The target is the PTS system, glucose subfamily, IIA component domain protein from Anoxybacillus.

Target sequence: MIPWQEEEIIFAPLNGRIIPLEEVPNPTFSHKFLGDGIAIMPNDGQVVAPVDGRVANIFRSKHAIGILSNKGVEILIHVGLETVLLNGEGFTVHVKRGEMVKRGDLLLSFHLKTIKKRAASLLTPVIITNHEQAEITKIASRPTCVAGQSALLRVMVTRTCLFRVK

Starting minibinder: MSRREQRRRLEEIRRRVEEIVGNRPEEVDLFIFKVEKLVKEDRTIEEKMESVEKLLRKFFGDVSEESKREILELMREYLEILEELLEEQ

The predicted pose of the binder on its target:
């Protein structure tokens, strides 16, 4: 008897260029301490929900947000590198922790020029944080992505089968 | 302790961890994010602290065992405060 798995498709939370996670110049991300994923070099300051789900975390400096999908996958979107040091300058949060969201709903906005000048990098990791052991496949078909529309990752999720044997 | 005092103490704990690990605020921010996810788990504080120790060794394996023990004590207090804040809601 083979366990049943479902797939979760993770869509781009930002507009920009897709960069392999291994190329992020910060070992915490590139060595996958938080999990596997991808990075995006943003071309504008909009961050949207990558899936239907709820807001799990909003970081106190407003630079990062965690989304828990309806299928139980947690996605961390960490805008830029060392952006905790900006103490919220340049970031605006549009949602509250616990709020239900649909794919494409605006989560954060940031002032791209301010962050570009002050942060170590604009490069934005998109990480699957609660499925380190899950099978994650990078499925982007183009080098650029459109927020809320471009599929980036497939996560194979182990679920209880709806047609249980009794 | 009031909600304001509890939140102030959480910030003090974060700063002390930053001091112990050598001023790595992004890494501390991400470590604490992982620890905070344990709050809602239906497990004892002792079971949660086992997970905290695994995370600590992953993020800050380079610090001394004495420093690791100090961080673990701080994170236990951190989790206890967070659990109290959630119960008051």
């Amino acid at each position: 008897m083979i366990p049943w798995q479902e797939e979760e498709i993770i869509f781009a939370p930002l507009n920009g260029r897709i960069i392999p996670l291994e190329e992020v110049p910060n070992p915490t991300f590139s060595h996958k301490f938080l999990g596997d994923g991808i990075a995006i070099m943003p071309n504008d300051g909009q961050v949207v929900a990558p899936v239907d789900g709820r807001v799990a975390n909003i970081f106190r400096s407003k630079h990062a947000i965690g989304i828990l999908s309806n299928k139980g996958v947690e996605i961390l979107i960490h805008v830029g590198l060392e952006t905790v040091l900006l103490n919220g300058e340049g970031f605006t949060v549009h949602v509250k922790r616990g709020e239900m969201v649909k794919r494409g709903d605006l989560l954060l906005s940031f002032h791209l020029k301010t962050i570009k000048k002050r942060a170590a990098s604009l490069l934005t990791p998109v990480i699957i944080t609660n499925h380190e052991q899950a099978e994650i496949t990078k499925i982007a078909s183009r080098p650029t992505c459109v927020a809320g529309q471009s599929a980036l990752l497939r996560v194979m999720v182990t679920r209880t089968c709806l047609f249980r044997v009794k | 302790m009031s909600r304001r005092e509890q939140r102030r103490r959480l910030e003090e704990i974060r700063r002390r961890v930053e001091e112990i690990v050598g001023n790595r605020p992004e890494e501390v921010d991400l470590f604490i994010f992982k620890v905070e996810k344990l709050v809602k788990e239906d497990r004892t504080i002792e079971e949660k602290m086992e997970s905290v120790e695994k995370l600590l060794r992953k993020f800050f394996g380079d610090v001394s065992e004495e420093s690791k023990r100090e961080i673990l004590e701080l994170m236990r207090e951190y989790l206890e405060i967070l659990e109290e804040l959630l119960e008051e809601q």

Every structure and outcome described here is a computational prediction, and none has been measured.

## Trial 1: E26Y

The starting design is the first baseline. In its second helix, E26 lies against target E82 and hydrogen-bonds to that residue's backbone and to target N26. With E26Y, the modelled interface deteriorates sharply, and the edit is dropped. The variant has no reliable placement on the target, so its contacts cannot be read. A rigid aromatic ring may fit poorly where a flexible polar side chain meets the target's loops.

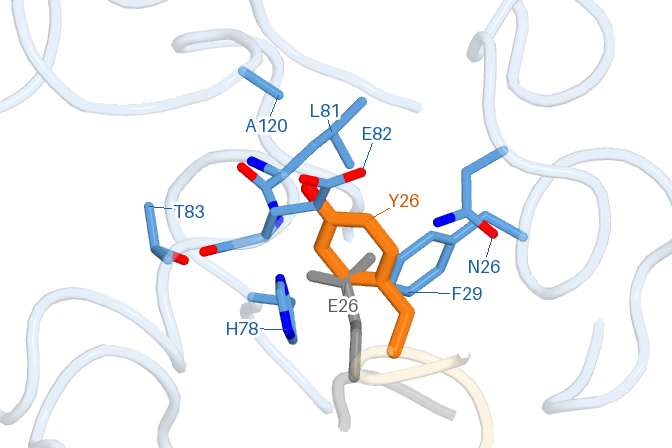
E26Y laid onto the baseline's pose, with the old side chain in gray, the new one in orange, and target residues including N26, H78 and E82 in blue. Dashes in these pictures mark polar contacts in a single prediction; the discussion ignores those that don't recur across predictions.

## Trial 2: K58A

Binder K58, in helix 3, rests against target F33. Shortening it with K58A is predicted to be neutral, and the baseline stays. Alanine still reaches the ring, although binder K37 loses its packing against target E74. The long chain and charge at position 58 appear to contribute little.

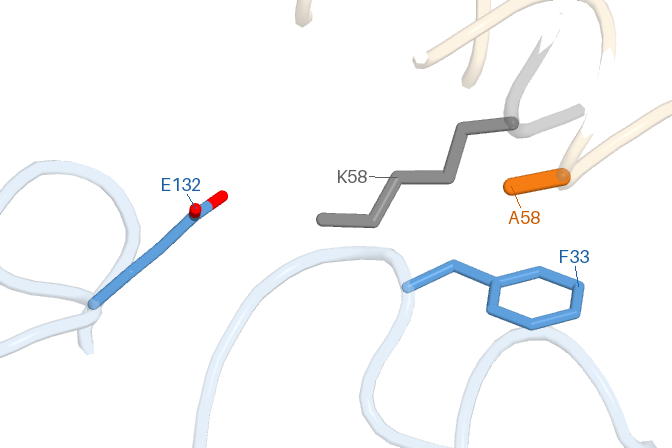
K58A with target F33 and E132.

## Trial 3: F33N

The binder's own F33, in helix 2, lies across target N57, F59, L76 and T129. The F33N variant is a poorer predicted binder and is set aside. Asparagine hydrogen-bonds to target N57 and touches target F59, but no longer reaches L76 or T129, and binder K37 loses its packing against target E74. The new polar bond probably cannot make up for the surface that the ring buries.

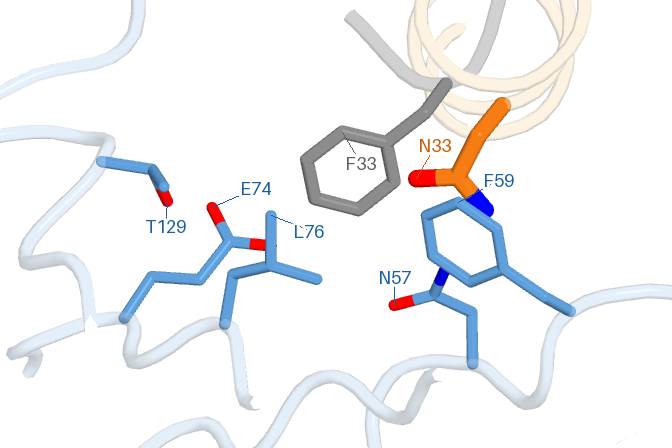
F33N among target N57, F59, E74, L76 and T129.

## Trial 4: E26L

E26L puts a hydrophobic side chain where the binder hydrogen-bonds to target N26 and the backbone of target E82. The variant is predicted to bind much more weakly, so glutamate stays.

Leucine settles against target F29, L34 and H78, and binder E27 gains a hydrogen bond to target T28. Meanwhile, binder L30, F33 and K34 lose contact with target F29, L76 and L34, respectively. This suggests that a side chain unable to bond to the E82 backbone lets helix 2 shift, at a cost to packing further along.

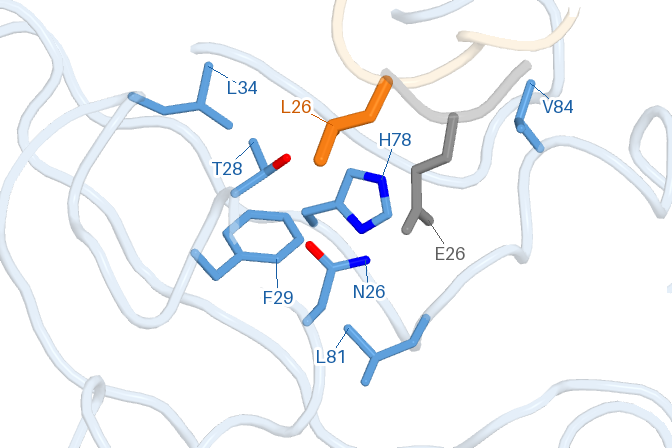
E26L with target residues including N26, F29, L34 and H78.

## Trial 5: F33L

F33L replaces the binder ring that covers target N57, F59, L76 and T129 with a smaller, still hydrophobic group. The edit is predicted to be deleterious and is not kept. Leucine holds on to target F59 and L76 but misses N57 and T129. Elsewhere, binder E26 meets target H78, and binder D29 forms a salt bridge with target R60. Hydrophobicity alone seems insufficient at position 33, where the breadth of the ring probably matters too.

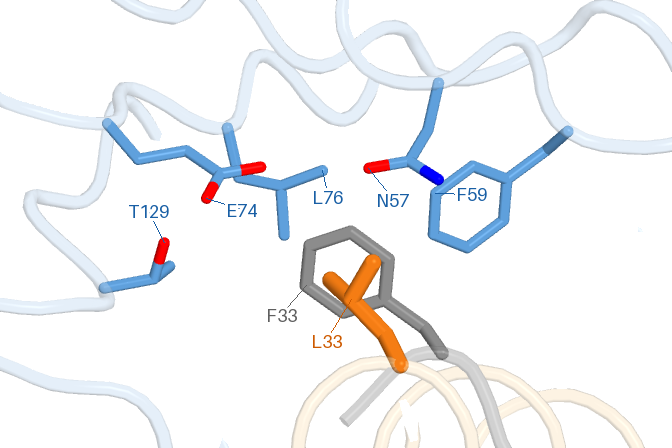
F33L beside target N57, F59, E74, L76 and T129.

## Trial 6: L30I

Binder L30, in helix 2, nestles among target F29, L34 and F59. L30I preserves its size and hydrophobicity but moves the branch point next to the backbone. The variant is expected to be a far weaker binder and is discarded. No trustworthy arrangement of the complex emerges, so contacts cannot explain the loss. The hydrophobic patch may require leucine's particular shape, and isoleucine is also less at home in a helix.

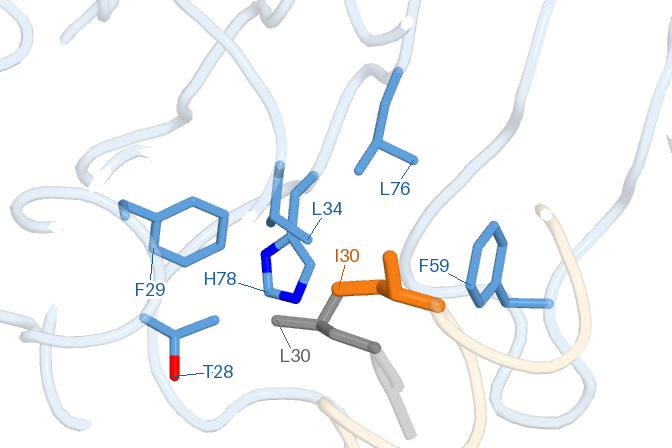
L30I with target residues including F29, L34 and F59.

## Trial 7: E26P

E26P places proline at the binder position that bonds to target N26 and the backbone of target E82. The modelled interface deteriorates severely, leaving the baseline as it is. The binder's position on the target becomes uncertain. Proline offers no side-chain hydrogen bonds and restricts the backbone, and either property could contribute.

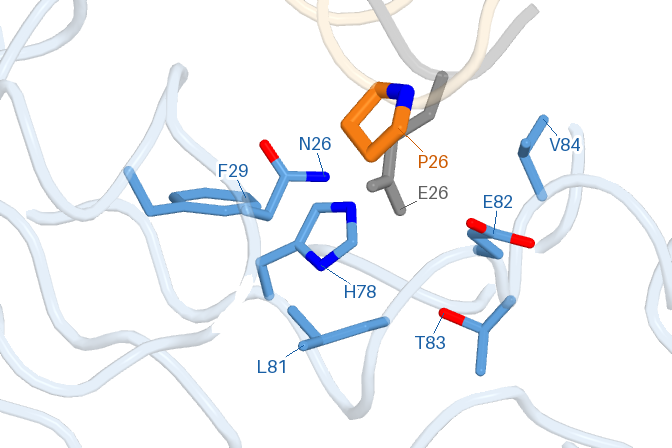
E26P laid onto the baseline's pose, near target N26, H78, L81 and E82.

## Trial 8: F59R

The binder's F59, in helix 3, touches target T28 and F33. F59R leaves predicted binding about the same and is not adopted. Arginine hydrogen-bonds to target T28 and still lies against target F33. Binder L30 trades target F59 for T28, binder K34 meets target F33, and binder K37 moves its packing from target E74 to T129. These exchanges may roughly cancel, and helix 3 again looks tolerant.

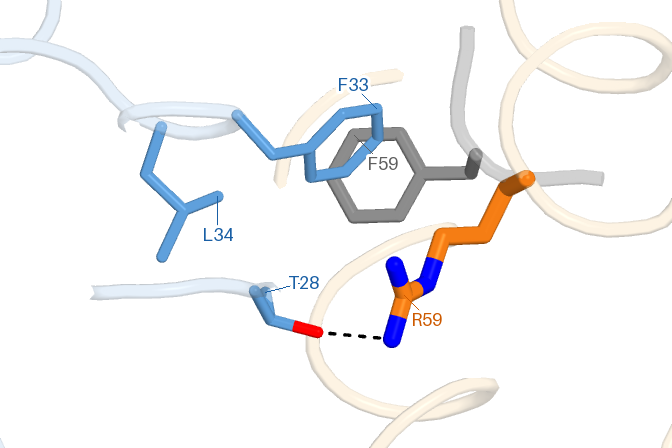
F59R with target T28, F33 and L34.

## Trial 9: P25K

Binder P25 sits early in helix 2, in contact with target L85. With P25K, the modelled interface improves, and this variant becomes the baseline. Lysine touches the same target leucine, while binder K37 loses its packing against target E74, so the contacts do not explain the gain. One possibility is that removing proline's backbone constraint lets the start of the helix settle more comfortably.

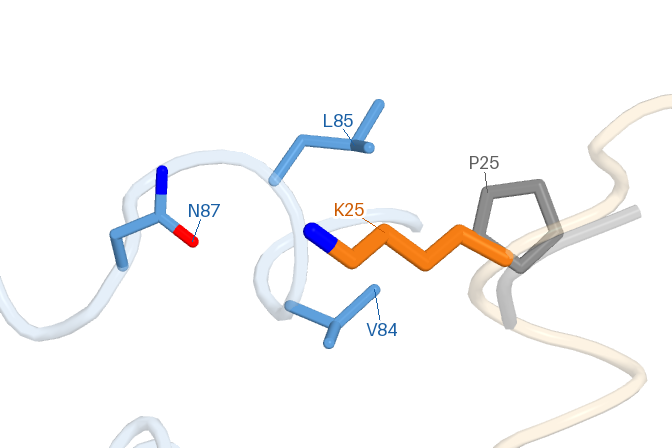
P25K near target V84, L85 and N87.

## Trial 10: F33I

On the new baseline, F33I substitutes a branched aliphatic group for the binder ring spanning target N57, F59, L76 and T129. The result is a much poorer predicted binder, and phenylalanine is retained. The variant cannot be placed on the target with any certainty. Isoleucine probably lacks the reach and flat surface of the ring, and its branching near the backbone may add strain.

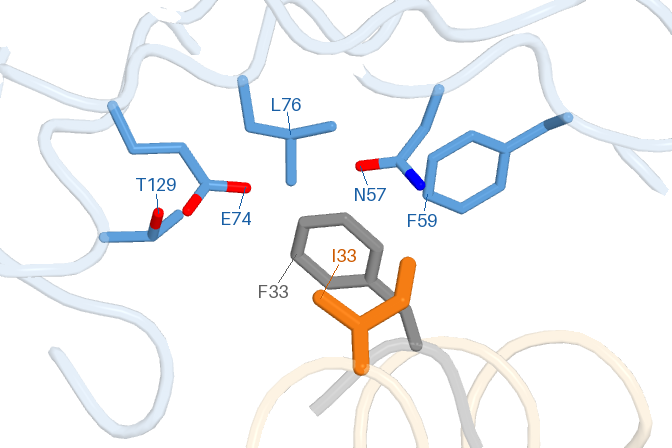
F33I with target N57, F59, E74, L76 and T129.

## Trial 11: F33L

F33L is now tried with K25 present, again replacing the binder ring that contacts target N57, F59, L76 and T129. Here it is predicted to be strongly deleterious, and it is rejected.

As before, leucine reaches only target F59 and L76. Binder K25 leaves target L85, and binder E26 gives up target N26 and L81 for a hydrogen bond to H78 and contact with V84. Binder K34 gains a hydrogen bond to the backbone of target L34. Such scattered changes suggest that the ring helps seat the whole helix. The size of an edit's penalty can also depend on the design that receives it.

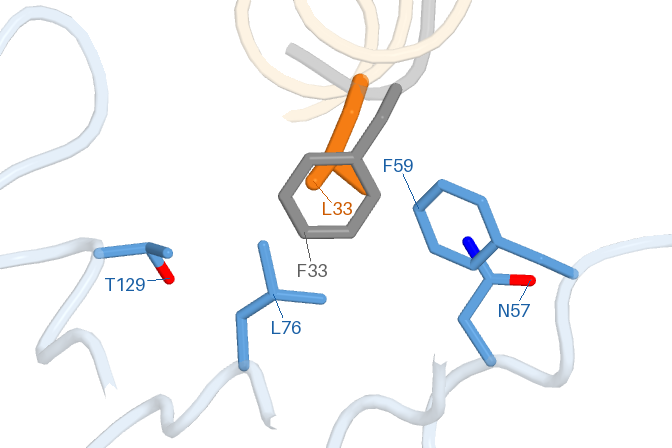
F33L next to target N57, F59, L76 and T129.

## Trial 12: K25V

K25V exchanges the binder lysine lying against target L85 for a short hydrophobic residue. The modelled interface neither improves nor deteriorates appreciably, so K25 stays. Valine touches target V84 as well as L85, while the baseline's salt bridge between binder E11 and target R60 disappears. Since such different residues fare alike, the benefit of P25K probably owes more to losing proline than to adding a charge.

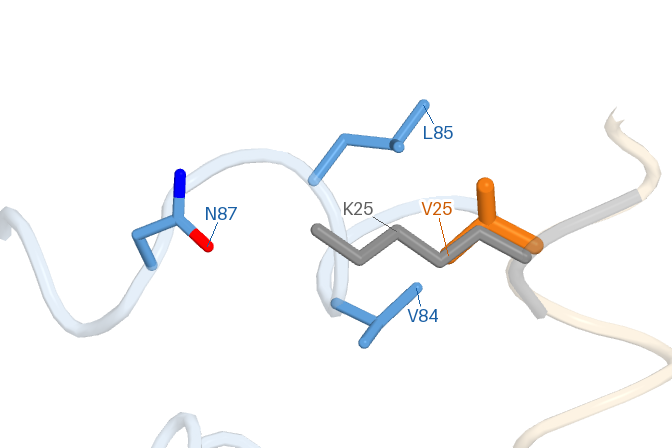
K25V beside target V84, L85 and N87.

## Trial 13: D29I

Binder D29, in helix 2, hydrogen-bonds to target H63 and touches target F59 and V84. With D29I, the design is predicted to bind far more weakly, and the edit is dropped.

Isoleucine preserves that packing but cannot bond to H63. Binder E26 loses contact with target L81 and gains a hydrogen bond to target H78, while binder K34 gains one to the backbone of target T129. The likeliest cause of the loss is that the target's H63 is left facing a nonpolar group, although isoleucine's shape may also matter.

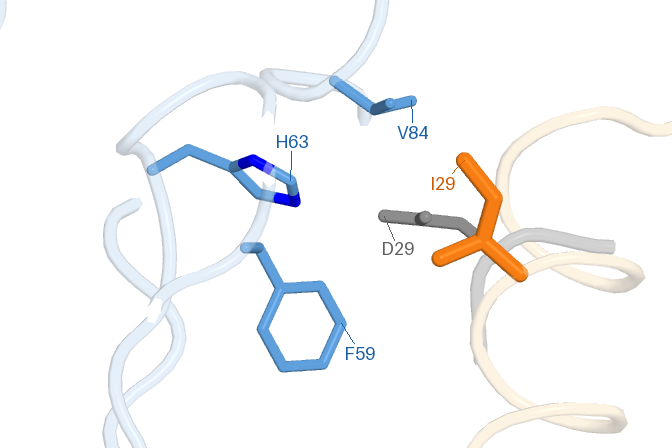
D29I with target F59, H63 and V84.

## Trial 14: E26Q

In the baseline, binder E26 touches target L81 and E82 and hydrogen-bonds to target N26 and the E82 backbone. E26Q keeps its length and polarity while removing its charge. The variant is predicted to bind more tightly and becomes the baseline, now carrying P25K/E26Q.

Glutamine keeps the packing and backbone bond with target E82, though not the contacts with N26 and L81. Further along, binder K34 bonds to the backbone of target T129, and binder K37 bonds to target N57 and regains its packing against E74. A neutral amide plausibly preserves the backbone bond while avoiding repulsion from the acidic side chain of target E82. Tyrosine, leucine and proline also remove the charge, but none offers the same polar geometry.

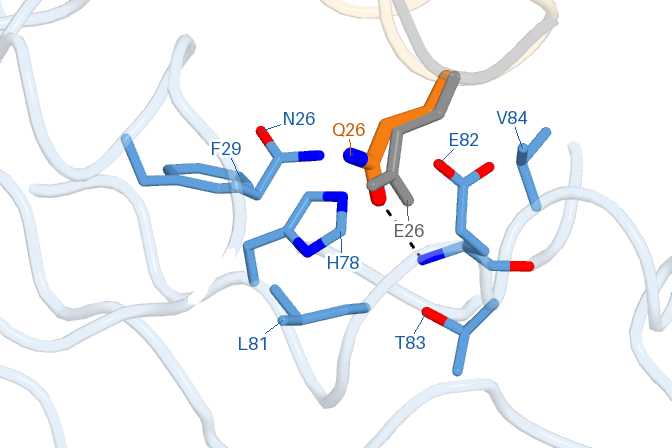
E26Q among target residues including N26, H78, L81 and E82.

## Trial 15: E11A

Binder E11, in helix 1, forms a salt bridge with target R60. E11A is predicted to be neutral and is not carried forward. Alanine makes no persistent contact with the target, and binder Q26 picks up a contact with target H78. The salt bridge appears dispensable, as is common for charge pairs that compete with water.

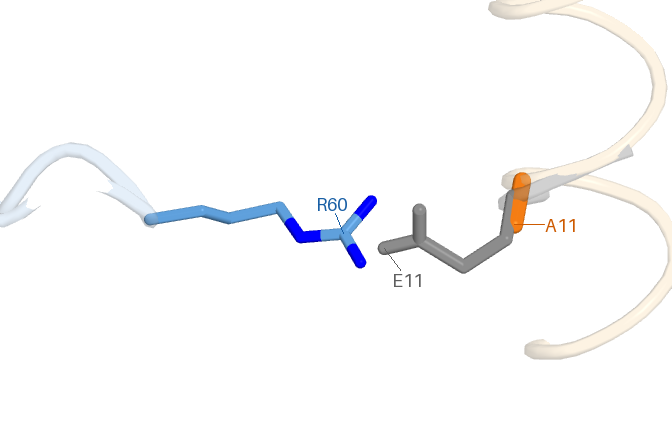
E11A with target R60.

## Trial 16: R69E

R69E reverses a charge in the binder's fourth helix, at a position with no lasting target contact. The variant is expected to bind about as strongly as the baseline, which is retained. Glutamate likewise stays clear of the target. Binder K37 loses its hydrogen bond to target N57 and its packing against target E74, which suggests that neither is essential.

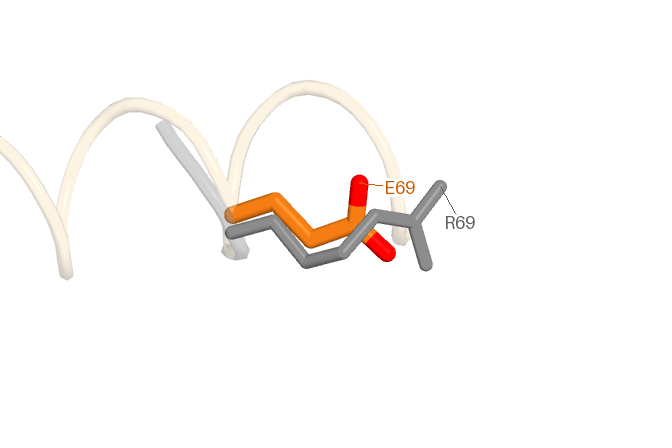
R69E, with no target residue close enough to be drawn.

## Trial 17: K40E

Binder K40 lies in a loop and does not consistently touch the target. After K40E, predicted binding is essentially unchanged, and lysine stays. The new glutamate comes near target E74, which is also negative. Any repulsion seems small, perhaps because a loop side chain can move away or be screened by water.

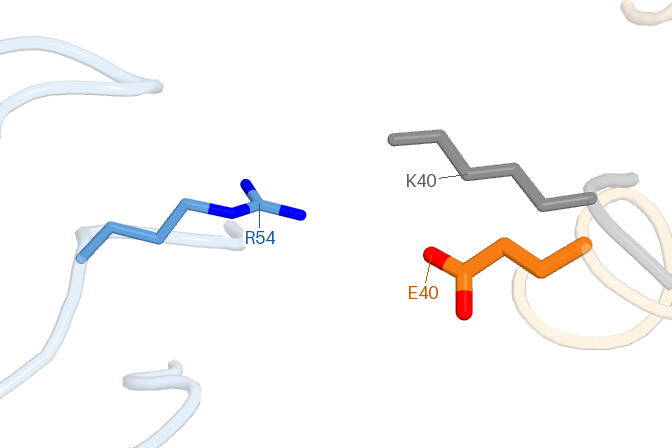
K40E with target R54.

## The final design

The best design carries P25K/E26Q. It is a far better predicted binder than the starting design, and its interface is modelled with confidence.

Final sequence: MSRREQRRRLEEIRRRVEEIVGNRKQEVDLFIFKVEKLVKEDRTIEEKMESVEKLLRKFFGDVSEESKREILELMREYLEILEELLEEQ

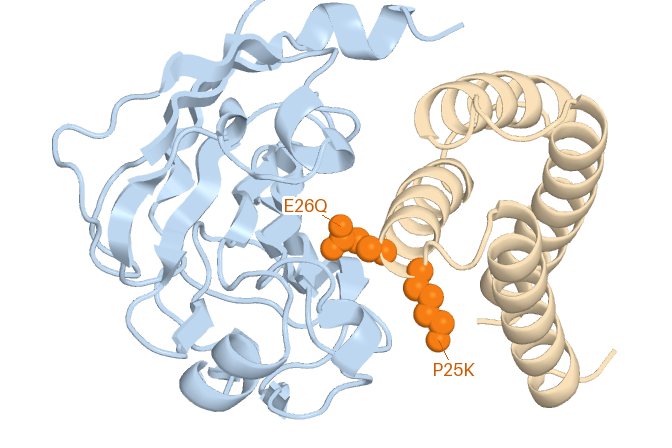
The whole final complex, with the target in pale blue, the binder in pale orange, and the side chains changed by P25K/E26Q as orange spheres.

## What this target wants from a binder

The predictions favor an interface carried by binder helix 2, especially positions 26, 29, 30 and 33. At 26 they favor glutamine, a neutral polar residue that can bond to the backbone of target E82. At 29 they favor keeping aspartate as a partner for target H63. Position 30 suits leucine, fitted against target F29, L34 and F59, and position 33 suits phenylalanine, broad enough to span target N57, F59, L76 and T129. At binder position 25, beside target L85, lysine is favored over proline, and valine does about as well as lysine.

Outside this helix, the single edits tried at binder positions 11, 40, 58, 59 and 69 make little predicted difference. Within it, the predictions argue against tyrosine, leucine or proline at 26, isoleucine at 29 or 30, and smaller nonaromatic residues at 33. They favor matching both shape and polarity at these positions, where even a conservative edit can carry a large predicted cost.